Side-chain replacements in a nanobody against phosphoenolpyruvate carboxykinase

The target is phosphoenolpyruvate carboxykinase, or possibly one domain of it: MAKRLWSVFTEDMDHCYFSGSPYVERHHIFEGRQGYKEKSENRGFVIPLRYDLHPNGASFKATPENQQIDDKLKRMAQEYYEAHYGSREQFRQEFGRNYLD

The starting binder is a nanobody, numbered sequentially along its chain: EVQLVESGGGLVQPGGSLRLSCAASGRTSSLVGMAWFRQAPGQEREFVAGIIVKIEVALYADSVRGRFTNSRDNSKNTLYLQMNSLRAEDTAVYYCAAVYRVDDGGFYSADEYNYWGQGTLVTVSS

Modelled complex:
Amino acid sequence: MAKRLWSVFTEDMDHCYFSGSPYVERHHIFEGRQGYKEKSENRGFVIPLRYDLHPNGASFKATPENQQIDDKLKRMAQEYYEAHYGSREQFRQEFGRNYLD
Amino acid sequence: EVQLVESGGGLVQPGGSLRLSCAASGRTSSLVGMAWFRQAPGQEREFVAGIIVKIEVALYADSVRGRFTNSRDNSKNTLYLQMNSLRAEDTAVYYCAAVYRVDDGGFYSADEYNYWGQGTLVTVSS
Repeated sequence: MAKRLWSVFTEDMDHCYFSGSPYVERHHIFEGRQGYKEKSENRGFVIPLRYDLHPNGASFKATPENQQIDDKLKRMAQEYYEAHYGSREQFRQEFGRNYLD
Repeated sequence: EVQLVESGGGLVQPGGSLRLSCAASGRTSSLVGMAWFRQAPGQEREFVAGIIVKIEVALYADSVRGRFTNSRDNSKNTLYLQMNSLRAEDTAVYYCAAVYRVDDGGFYSADEYNYWGQGTLVTVSS
């Protein structure tokens, strides 16, 4: 599938947002079977991350750090949503839960 | 370029606590990572704790998780390592390190860090 992925957080999709590494995957902040991957793409909630910083990366599986990175990315996306797209209730309806309380 | 100065090392009994500080100066606004490494005599430098600067997420070696807390004070450009429940095997020189870009080795690899302090000695002895 050829899609142009974009991010509200960076114009540089070829380097890791946190580390600057050129060895990246494009991480969908919200994903799963409920269309969250497409909703993330529509809202620009995609971010280039080196795979060992990716919440689903094998290097970070089952660590507190992996969960903390995931939580912070979701909080960051909700903050952007509330500043630019809609209300907290609209976010909860679109993405299934609230991450900021 | 960034300059790093560690402080807070010393002699402490097993079970005790110490707080290390790493003051960063110079070009600090574009750092992507800071970390603590340690080196005991005859050993290679080993990762202790780090921080992903942009999201302030702390990283820990398995051997210190739950005992050490890594945090950063952005207003002072200072990285802190609170070390609790210290053990004899924590005895080492502790180094602060910083980096502007991480390539192959990730945040855990000493080879990725370009800037280093001179170290502070921590001795845990009964």

All structures are computed rather than measured, and each outcome comes from comparing predicted interfaces.

Problem: The starting nanobody is the first working design. How does it respond to V32F/K54V, with one replacement in CDR1 and the other in CDR2?

Solution: The variant scores below the working design and is dropped. Binder V32 originally rests against target F18 and S19, and binder K54 against target Y17. After the change, the nanobody cannot be placed reliably on the target. Phenylalanine may crowd its site, or valine may be too short to reach Y17, but the two effects cannot be separated.

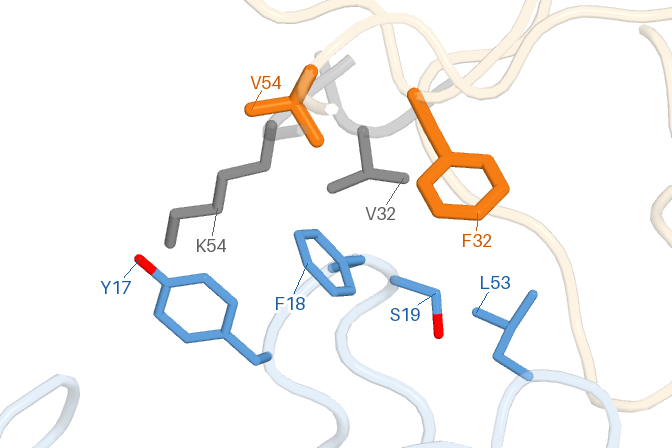
V32F/K54V near target Y17, F18, S19 and L53, with old side chains in gray, new ones in orange and target residues in blue. In every panel, a dashed line is a polar contact in that particular model; the description keeps to bonds found in a majority of the models.

Problem: What happens when G105I puts a branched side chain into CDR3?

Solution: The replacement is computed to be unfavorable, so glycine stays. Binder G105 only grazes target R50, yet with isoleucine there is no dependable model of the complex. The loop may need glycine's small size or its unusual backbone freedom.

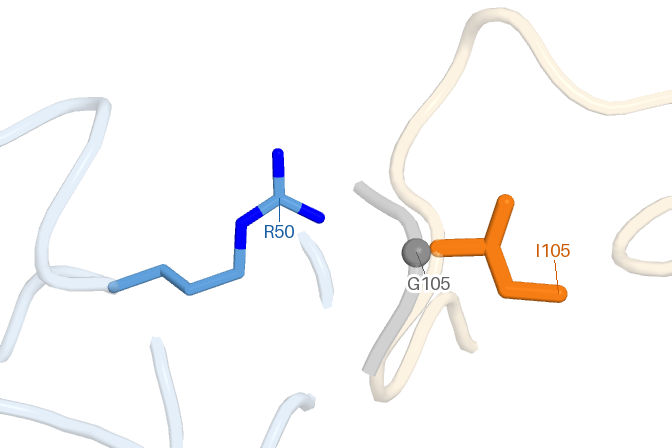
G105I beside target R50.

Problem: V102L/F107Y lengthens one CDR3 side chain and adds a hydroxyl to another. How does the pair fare?

Solution: It is predicted to be advantageous and becomes the working design. Binder L102 keeps valine's backbone-to-backbone hydrogen bond with target S19 and also packs against that residue. Binder Y107 lies against S19 as phenylalanine does, while adding contact with target L53 and a hydrogen bond to the backbone of target F18. Elsewhere, binder D104 gains a hydrogen bond to target Y23, and binder V32 loses contact with F18. The hydroxyl plausibly anchors the ring to an exposed piece of target backbone, although either replacement could supply the gain.

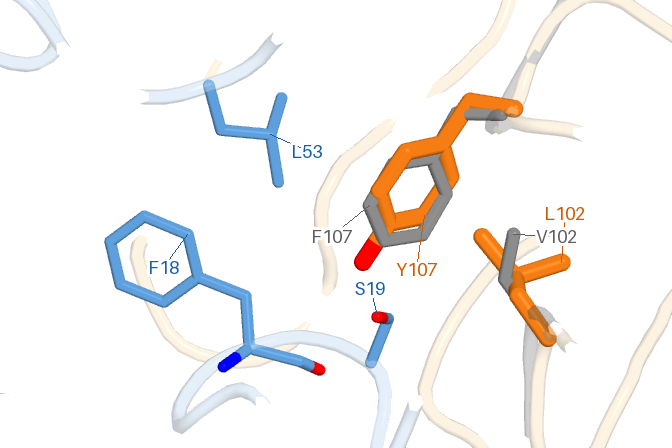
V102L/F107Y with target F18, S19 and L53.

Problem: What follows from removing a CDR2 side chain with I52G?

Solution: This is predicted to be damaging, and isoleucine is retained. Binder I52 sits against target F18 and I69, whereas the glycine variant has no well-defined placement. The likely cost is the loss of hydrophobic bulk bridging a target loop and helix, perhaps along with a floppier CDR2.

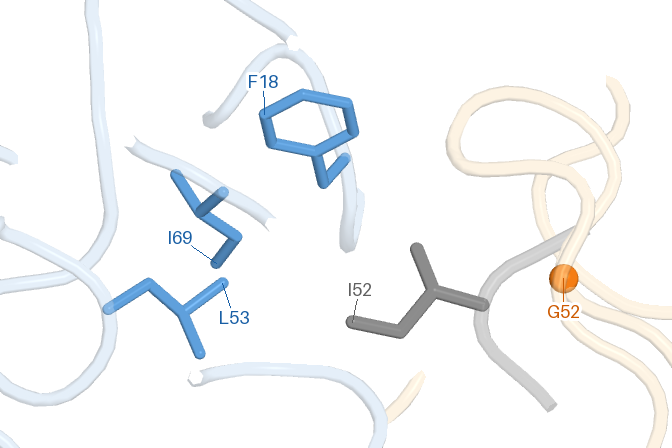
I52G with target F18, L53 and I69.

Problem: With L102 and Y107 now in CDR3, how does G105I compare with the working design?

Solution: It scores far below and is discarded. Glycine's faint contact with target R50 again gives way to an uncertain complex. A penalty in both backgrounds suggests that the position matters for the shape or fit of the loop, however little it touches.

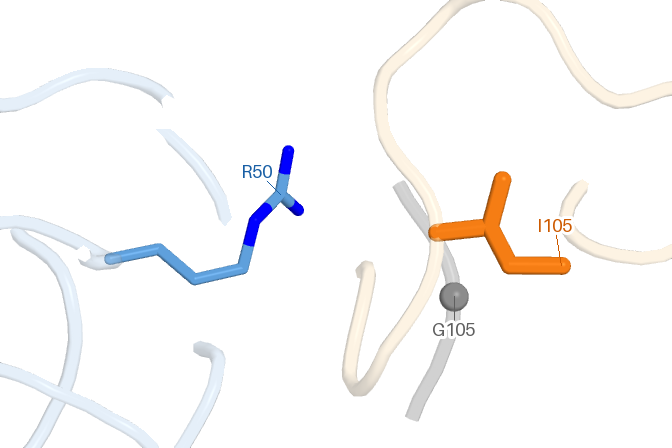
The G105I replacement next to target R50.

Problem: K54V/Y107V places valine in both CDR2 and CDR3. What is the effect?

Solution: The pair is computed to be strongly unfavorable, and neither valine is kept. In the working design, binder K54 meets target Y17, while binder Y107 bonds to the backbone of target F18 and touches target S19 and L53. The variant yields no trustworthy arrangement. Valine has neither lysine's reach nor tyrosine's ring and hydroxyl, so either site may be responsible.

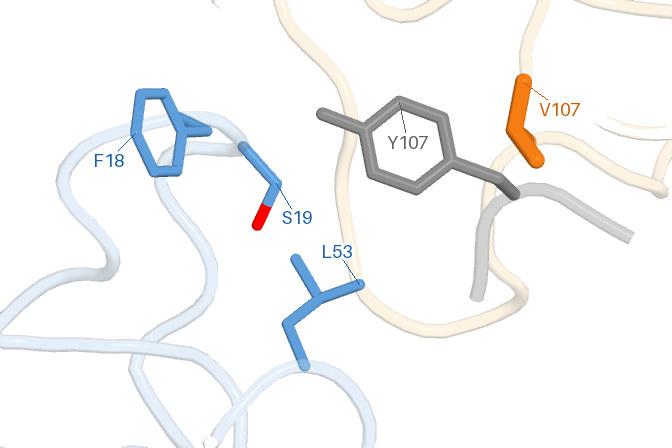
Y107V with target F18, S19 and L53.

Problem: How do the small hydroxyl-bearing side chains of V32S/G105T fare in CDR1 and CDR3?

Solution: Together they score below the working design, which stands. Binder S32 touches target S19 just as valine does, and binder T105, like glycine, only brushes target R50. The visible loss is next door, where binder D104 no longer hydrogen-bonds to target Y23. Threonine may nudge the loop, in keeping with the isoleucine results at 105, but serine could contribute too.

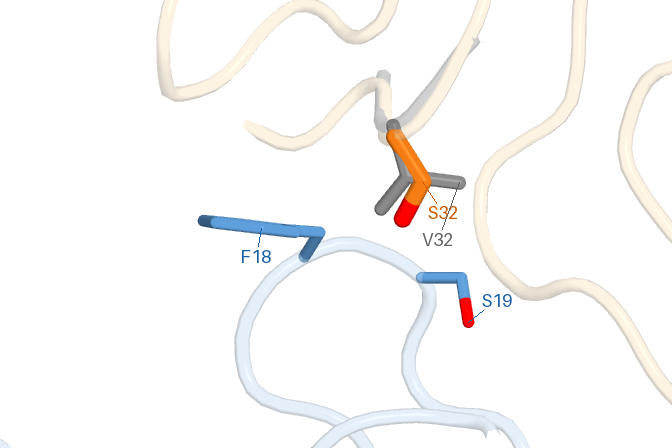
V32S beside target F18 and S19.

Problem: L102I moves the branch point of a CDR3 side chain. What does that do?

Solution: It is predicted to be tolerated, with essentially no change, and the working design keeps leucine. Binder I102 preserves both the packing and the backbone pairing with target S19, and adds a backbone-to-backbone hydrogen bond with target S21. An extra bond in a model evidently need not improve the interface as a whole.

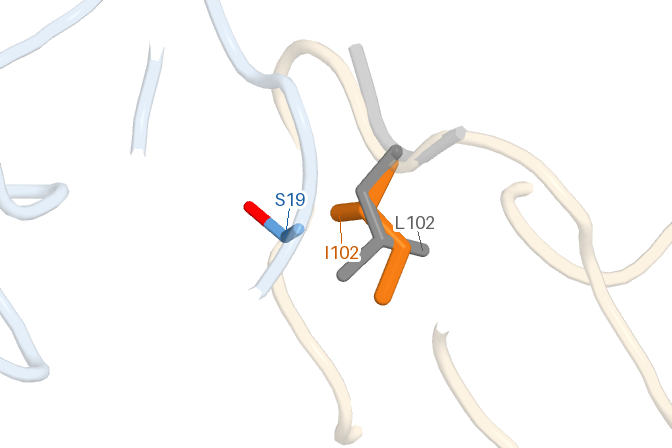
L102I against target S19.

Problem: And what about L102P at the same CDR3 position?

Solution: Proline is predicted to be severely damaging and is rejected. Binder L102 lies against target S19 and pairs with its backbone, but the proline variant finds no convincing position on the target. Proline has no amide hydrogen to donate and restricts the main chain, either of which could undo that pairing.

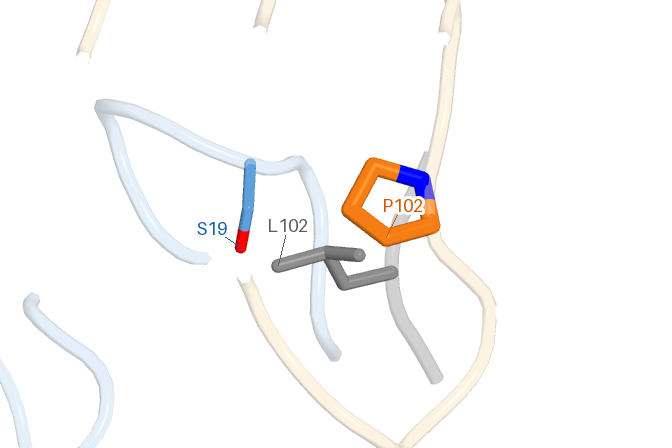
L102P beside target S19.

Problem: R101Q exchanges a charged CDR3 residue for a shorter, neutral one. Where does the variant land?

Solution: It scores below the working design, so arginine remains. Both R101 and Q101 of the binder rest on target G20, and the contacts do not explain the difference. Arginine's length or charge may matter.

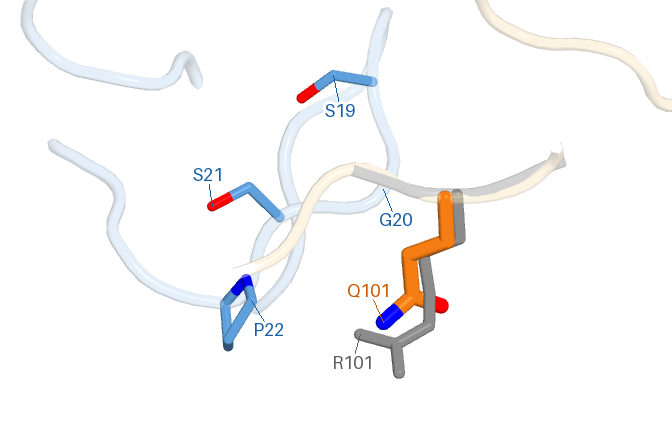
R101Q with target S19, G20, S21 and P22.

Problem: What comes of L102M/D104E, which gives CDR3 two longer, more flexible side chains?

Solution: The combination is computed to be favorable, and both replacements enter the working design. Binder M102 holds the same backbone bond and packing with target S19 as leucine. Binder E104 leans on target Y23 where aspartate makes a hydrogen bond, and its backbone still bonds to target R50, though the backbone of binder D103 stops doing so. The flexible chains may settle more comfortably against the target loops, but the contacts show no obvious net gain, and neither replacement can be credited alone.

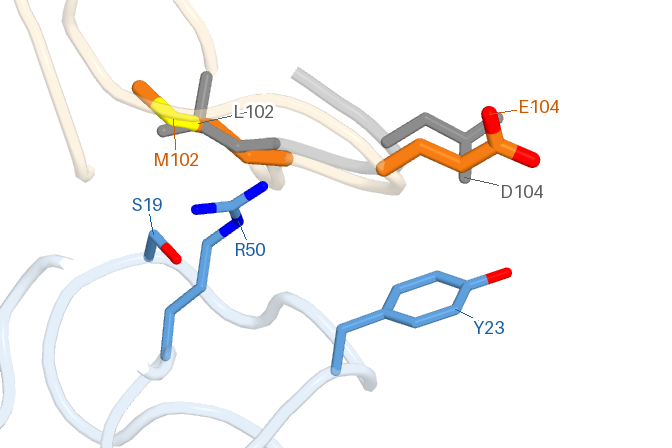
L102M/D104E with target S19, Y23 and R50.

Problem: How does CDR3 respond to an aromatic ring introduced by M102Y?

Solution: The variant scores far below the working design, and methionine stays. Binder Y102 retains the backbone bond and packing with target S19, and binder V57 gains contact with target I69. However, hydrogen bonds disappear along CDR3: from the binder backbone at D103 to target S21, from the backbone at E104 to target R50, and from binder Y107 to the backbone of target F18. The rigid ring seems to fit only by displacing its neighbors.

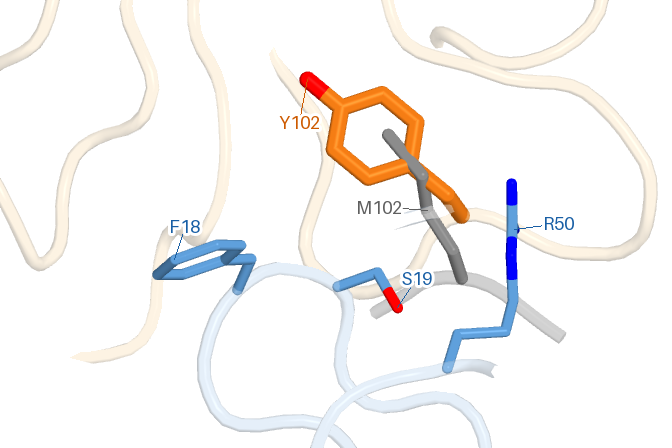
M102Y with target F18, S19 and R50.

Problem: V57A/L59Y shrinks one CDR2 side chain and enlarges another. What is the result?

Solution: The exchange is predicted to be highly damaging and is not adopted. Binder V57 touches target E65, Q68 and K72 along a helix, whereas alanine reaches only Q68. Binder Y59 meets E65 as leucine does, but binder Y60 in the adjoining framework loses its backbone hydrogen bond to that glutamate. CDR3 shifts too: R101 loses a bond to the backbone of target G20, M102 trades packing on target S19 for a further backbone bond, and D103 gains contact with target P22 and Y23. Poorer coverage of the helix is a plausible cause, to which both replacements may contribute.

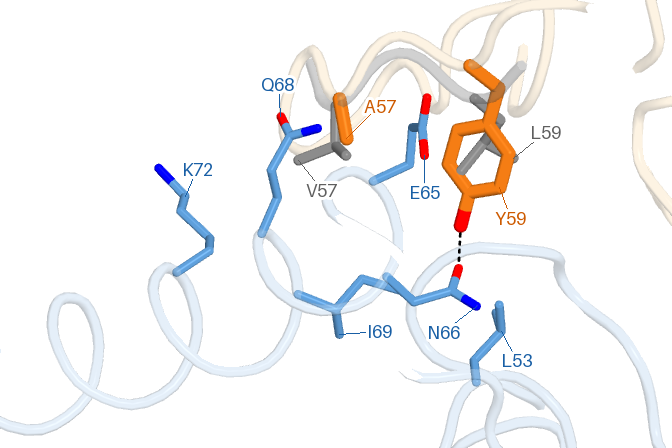
V57A/L59Y with target L53, E65, N66, Q68, I69 and K72.

Problem: What happens when I55W/Y107I adds an aromatic side chain to CDR2 and takes one from CDR3?

Solution: This variant is computed to be very unfavorable and is set aside. Binder I55 nestles among target F18, I69 and K72, and binder Y107 bonds to the F18 backbone while touching target S19 and L53. With both replaced, the model is too uncertain to show new contacts. Tryptophan may be too large for its niche, and isoleucine cannot supply tyrosine's hydrogen bond.

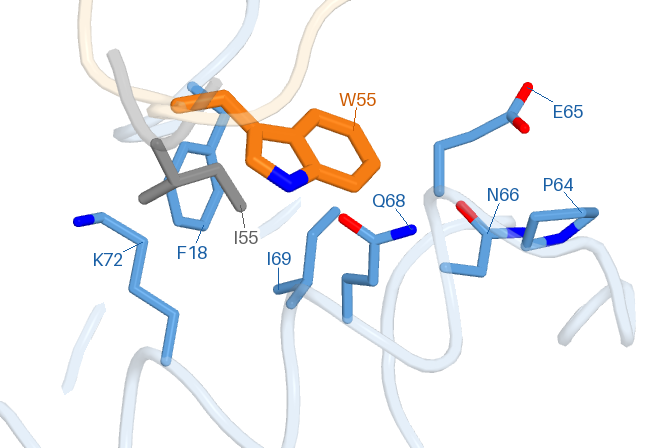
I55W with target F18 and nearby target residues including E65, Q68, I69 and K72.

Problem: Y108W enlarges an aromatic side chain in CDR3. How does it compare?

Solution: It scores above the working design and is carried forward. Binder Y108 has no consistent contact with the target, while W108 reaches target S59. CDR2 also gains contacts, with binder I55 meeting target M76, V57 meeting target I69 and L59 meeting target F60. In exchange, V57 leaves target E65 and Q68, and binder R101 loses its bond to the backbone of target G20. This single replacement accounts for the gain, probably because the broader ring spans a gap and helps seat the nanobody against hydrophobic surface.

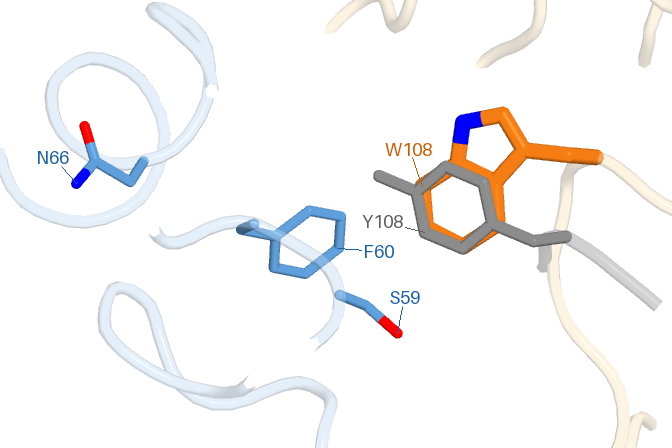
Y108W with target S59, F60 and N66.

Problem: What does G105W/Y107L, which relocates aromatic bulk within CDR3, do to the design?

Solution: The pair is predicted to be very damaging, and the working design is unchanged. At this stage the backbone of binder G105 bonds to target R50, and binder Y107 bonds to the backbone of target F18 and touches target L53. No credible docking emerges for the variant. Tryptophan may distort the loop while leucine removes a polar anchor, and their shares are unknown.

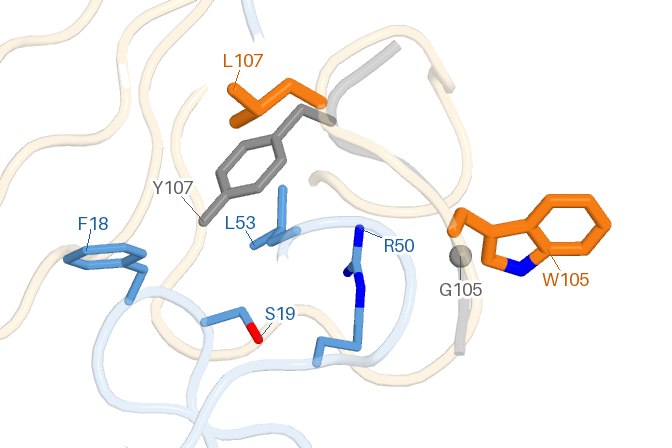
G105W/Y107L with target F18, S19, R50 and L53.

Problem: V57S/Y107F adds a hydroxyl in CDR2 and removes one in CDR3. How does that turn out?

Solution: It is computed to be unfavorable and is not kept. Binder S57 only skims target I69 and K72, against which valine packs. Binder F107 contacts target F18, S19 and L53 but lacks tyrosine's bond to the F18 backbone. Nearby, binder D103 gives up contact with target P22 and gains a backbone bond to target R50. Thinner packing on the helix, the missing tyrosine hydroxyl or both could explain the decline.

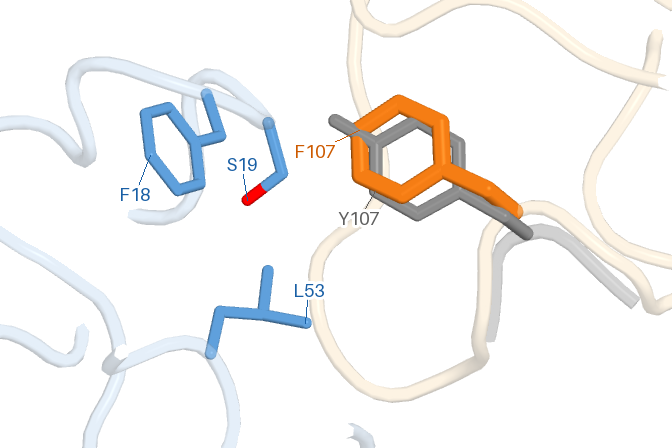
Y107F with target F18, S19 and L53.

Problem: How do the adjacent CDR3 replacements M102I/D103E fare?

Solution: They score far below the working design and are dropped. Binder I102 packs against target S19 and pairs with the backbones of target S19 and S21, but lacks the additional bonds that the M102 backbone makes to S19 and target R50. Binder E103 keeps the backbone bond to S21 and loses aspartate's contact with target P22. Farther away, binder I55 and L59 part from target M76 and F60, respectively, binder V57 regains target E65 and Q68, and binder R65 moves from target P64 to T63. Since isoleucine matches leucine in an earlier variant, the cost may lie in E103 or in giving up methionine in this setting.

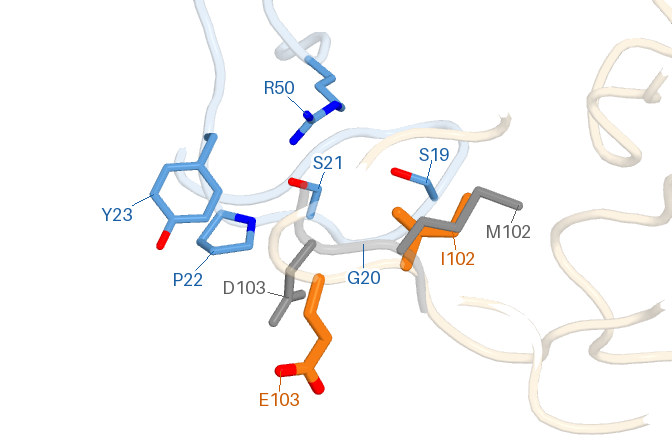
M102I/D103E with target S19, G20, S21, P22, Y23 and R50.

The best design carries V102M/D104E/F107Y/Y108W, scores far above the starting nanobody and has a confidently predicted interface: EVQLVESGGGLVQPGGSLRLSCAASGRTSSLVGMAWFRQAPGQEREFVAGIIVKIEVALYADSVRGRFTNSRDNSKNTLYLQMNSLRAEDTAVYYCAAVYRMDEGGYWSADEYNYWGQGTLVTVSS

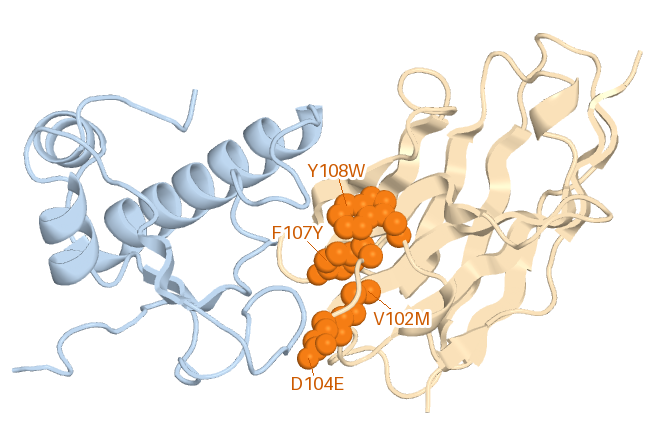
The whole final complex, with the target in pale blue, the binder in pale orange and side chains that differ from the start as orange spheres.

The predictions favor a binder whose CDR3 lays its backbone, from 102 to 105, along target S19 to Y23 and R50. Position 102 appears to suit a medium-sized nonaromatic side chain, with methionine doing best when accompanied by E104. Arginine is preferred to glutamine at 101, aspartate is the safer choice at 103, and glycine is favored at 105. Tyrosine at 107 offers both a ring for target L53 and a hydroxyl for the backbone of target F18, while tryptophan at 108 extends the interface to target S59.

In CDR2, the predictions favor aliphatic residues at 52, 55, 57 and 59, covering target F18, F60 and the helical face around I69, K72 and M76. The best design also retains binder V32 against target S19, binder K54 against target Y17, and framework Y60 and R65, which meet target E65 through a backbone hydrogen bond and a salt bridge. The clearest things to avoid are proline or tyrosine at 102, isoleucine at 105 and glycine at 52. Smaller residues at 57, aliphatic residues at 107 and other side chains at 105 also look unfavorable, though that evidence comes only from paired replacements.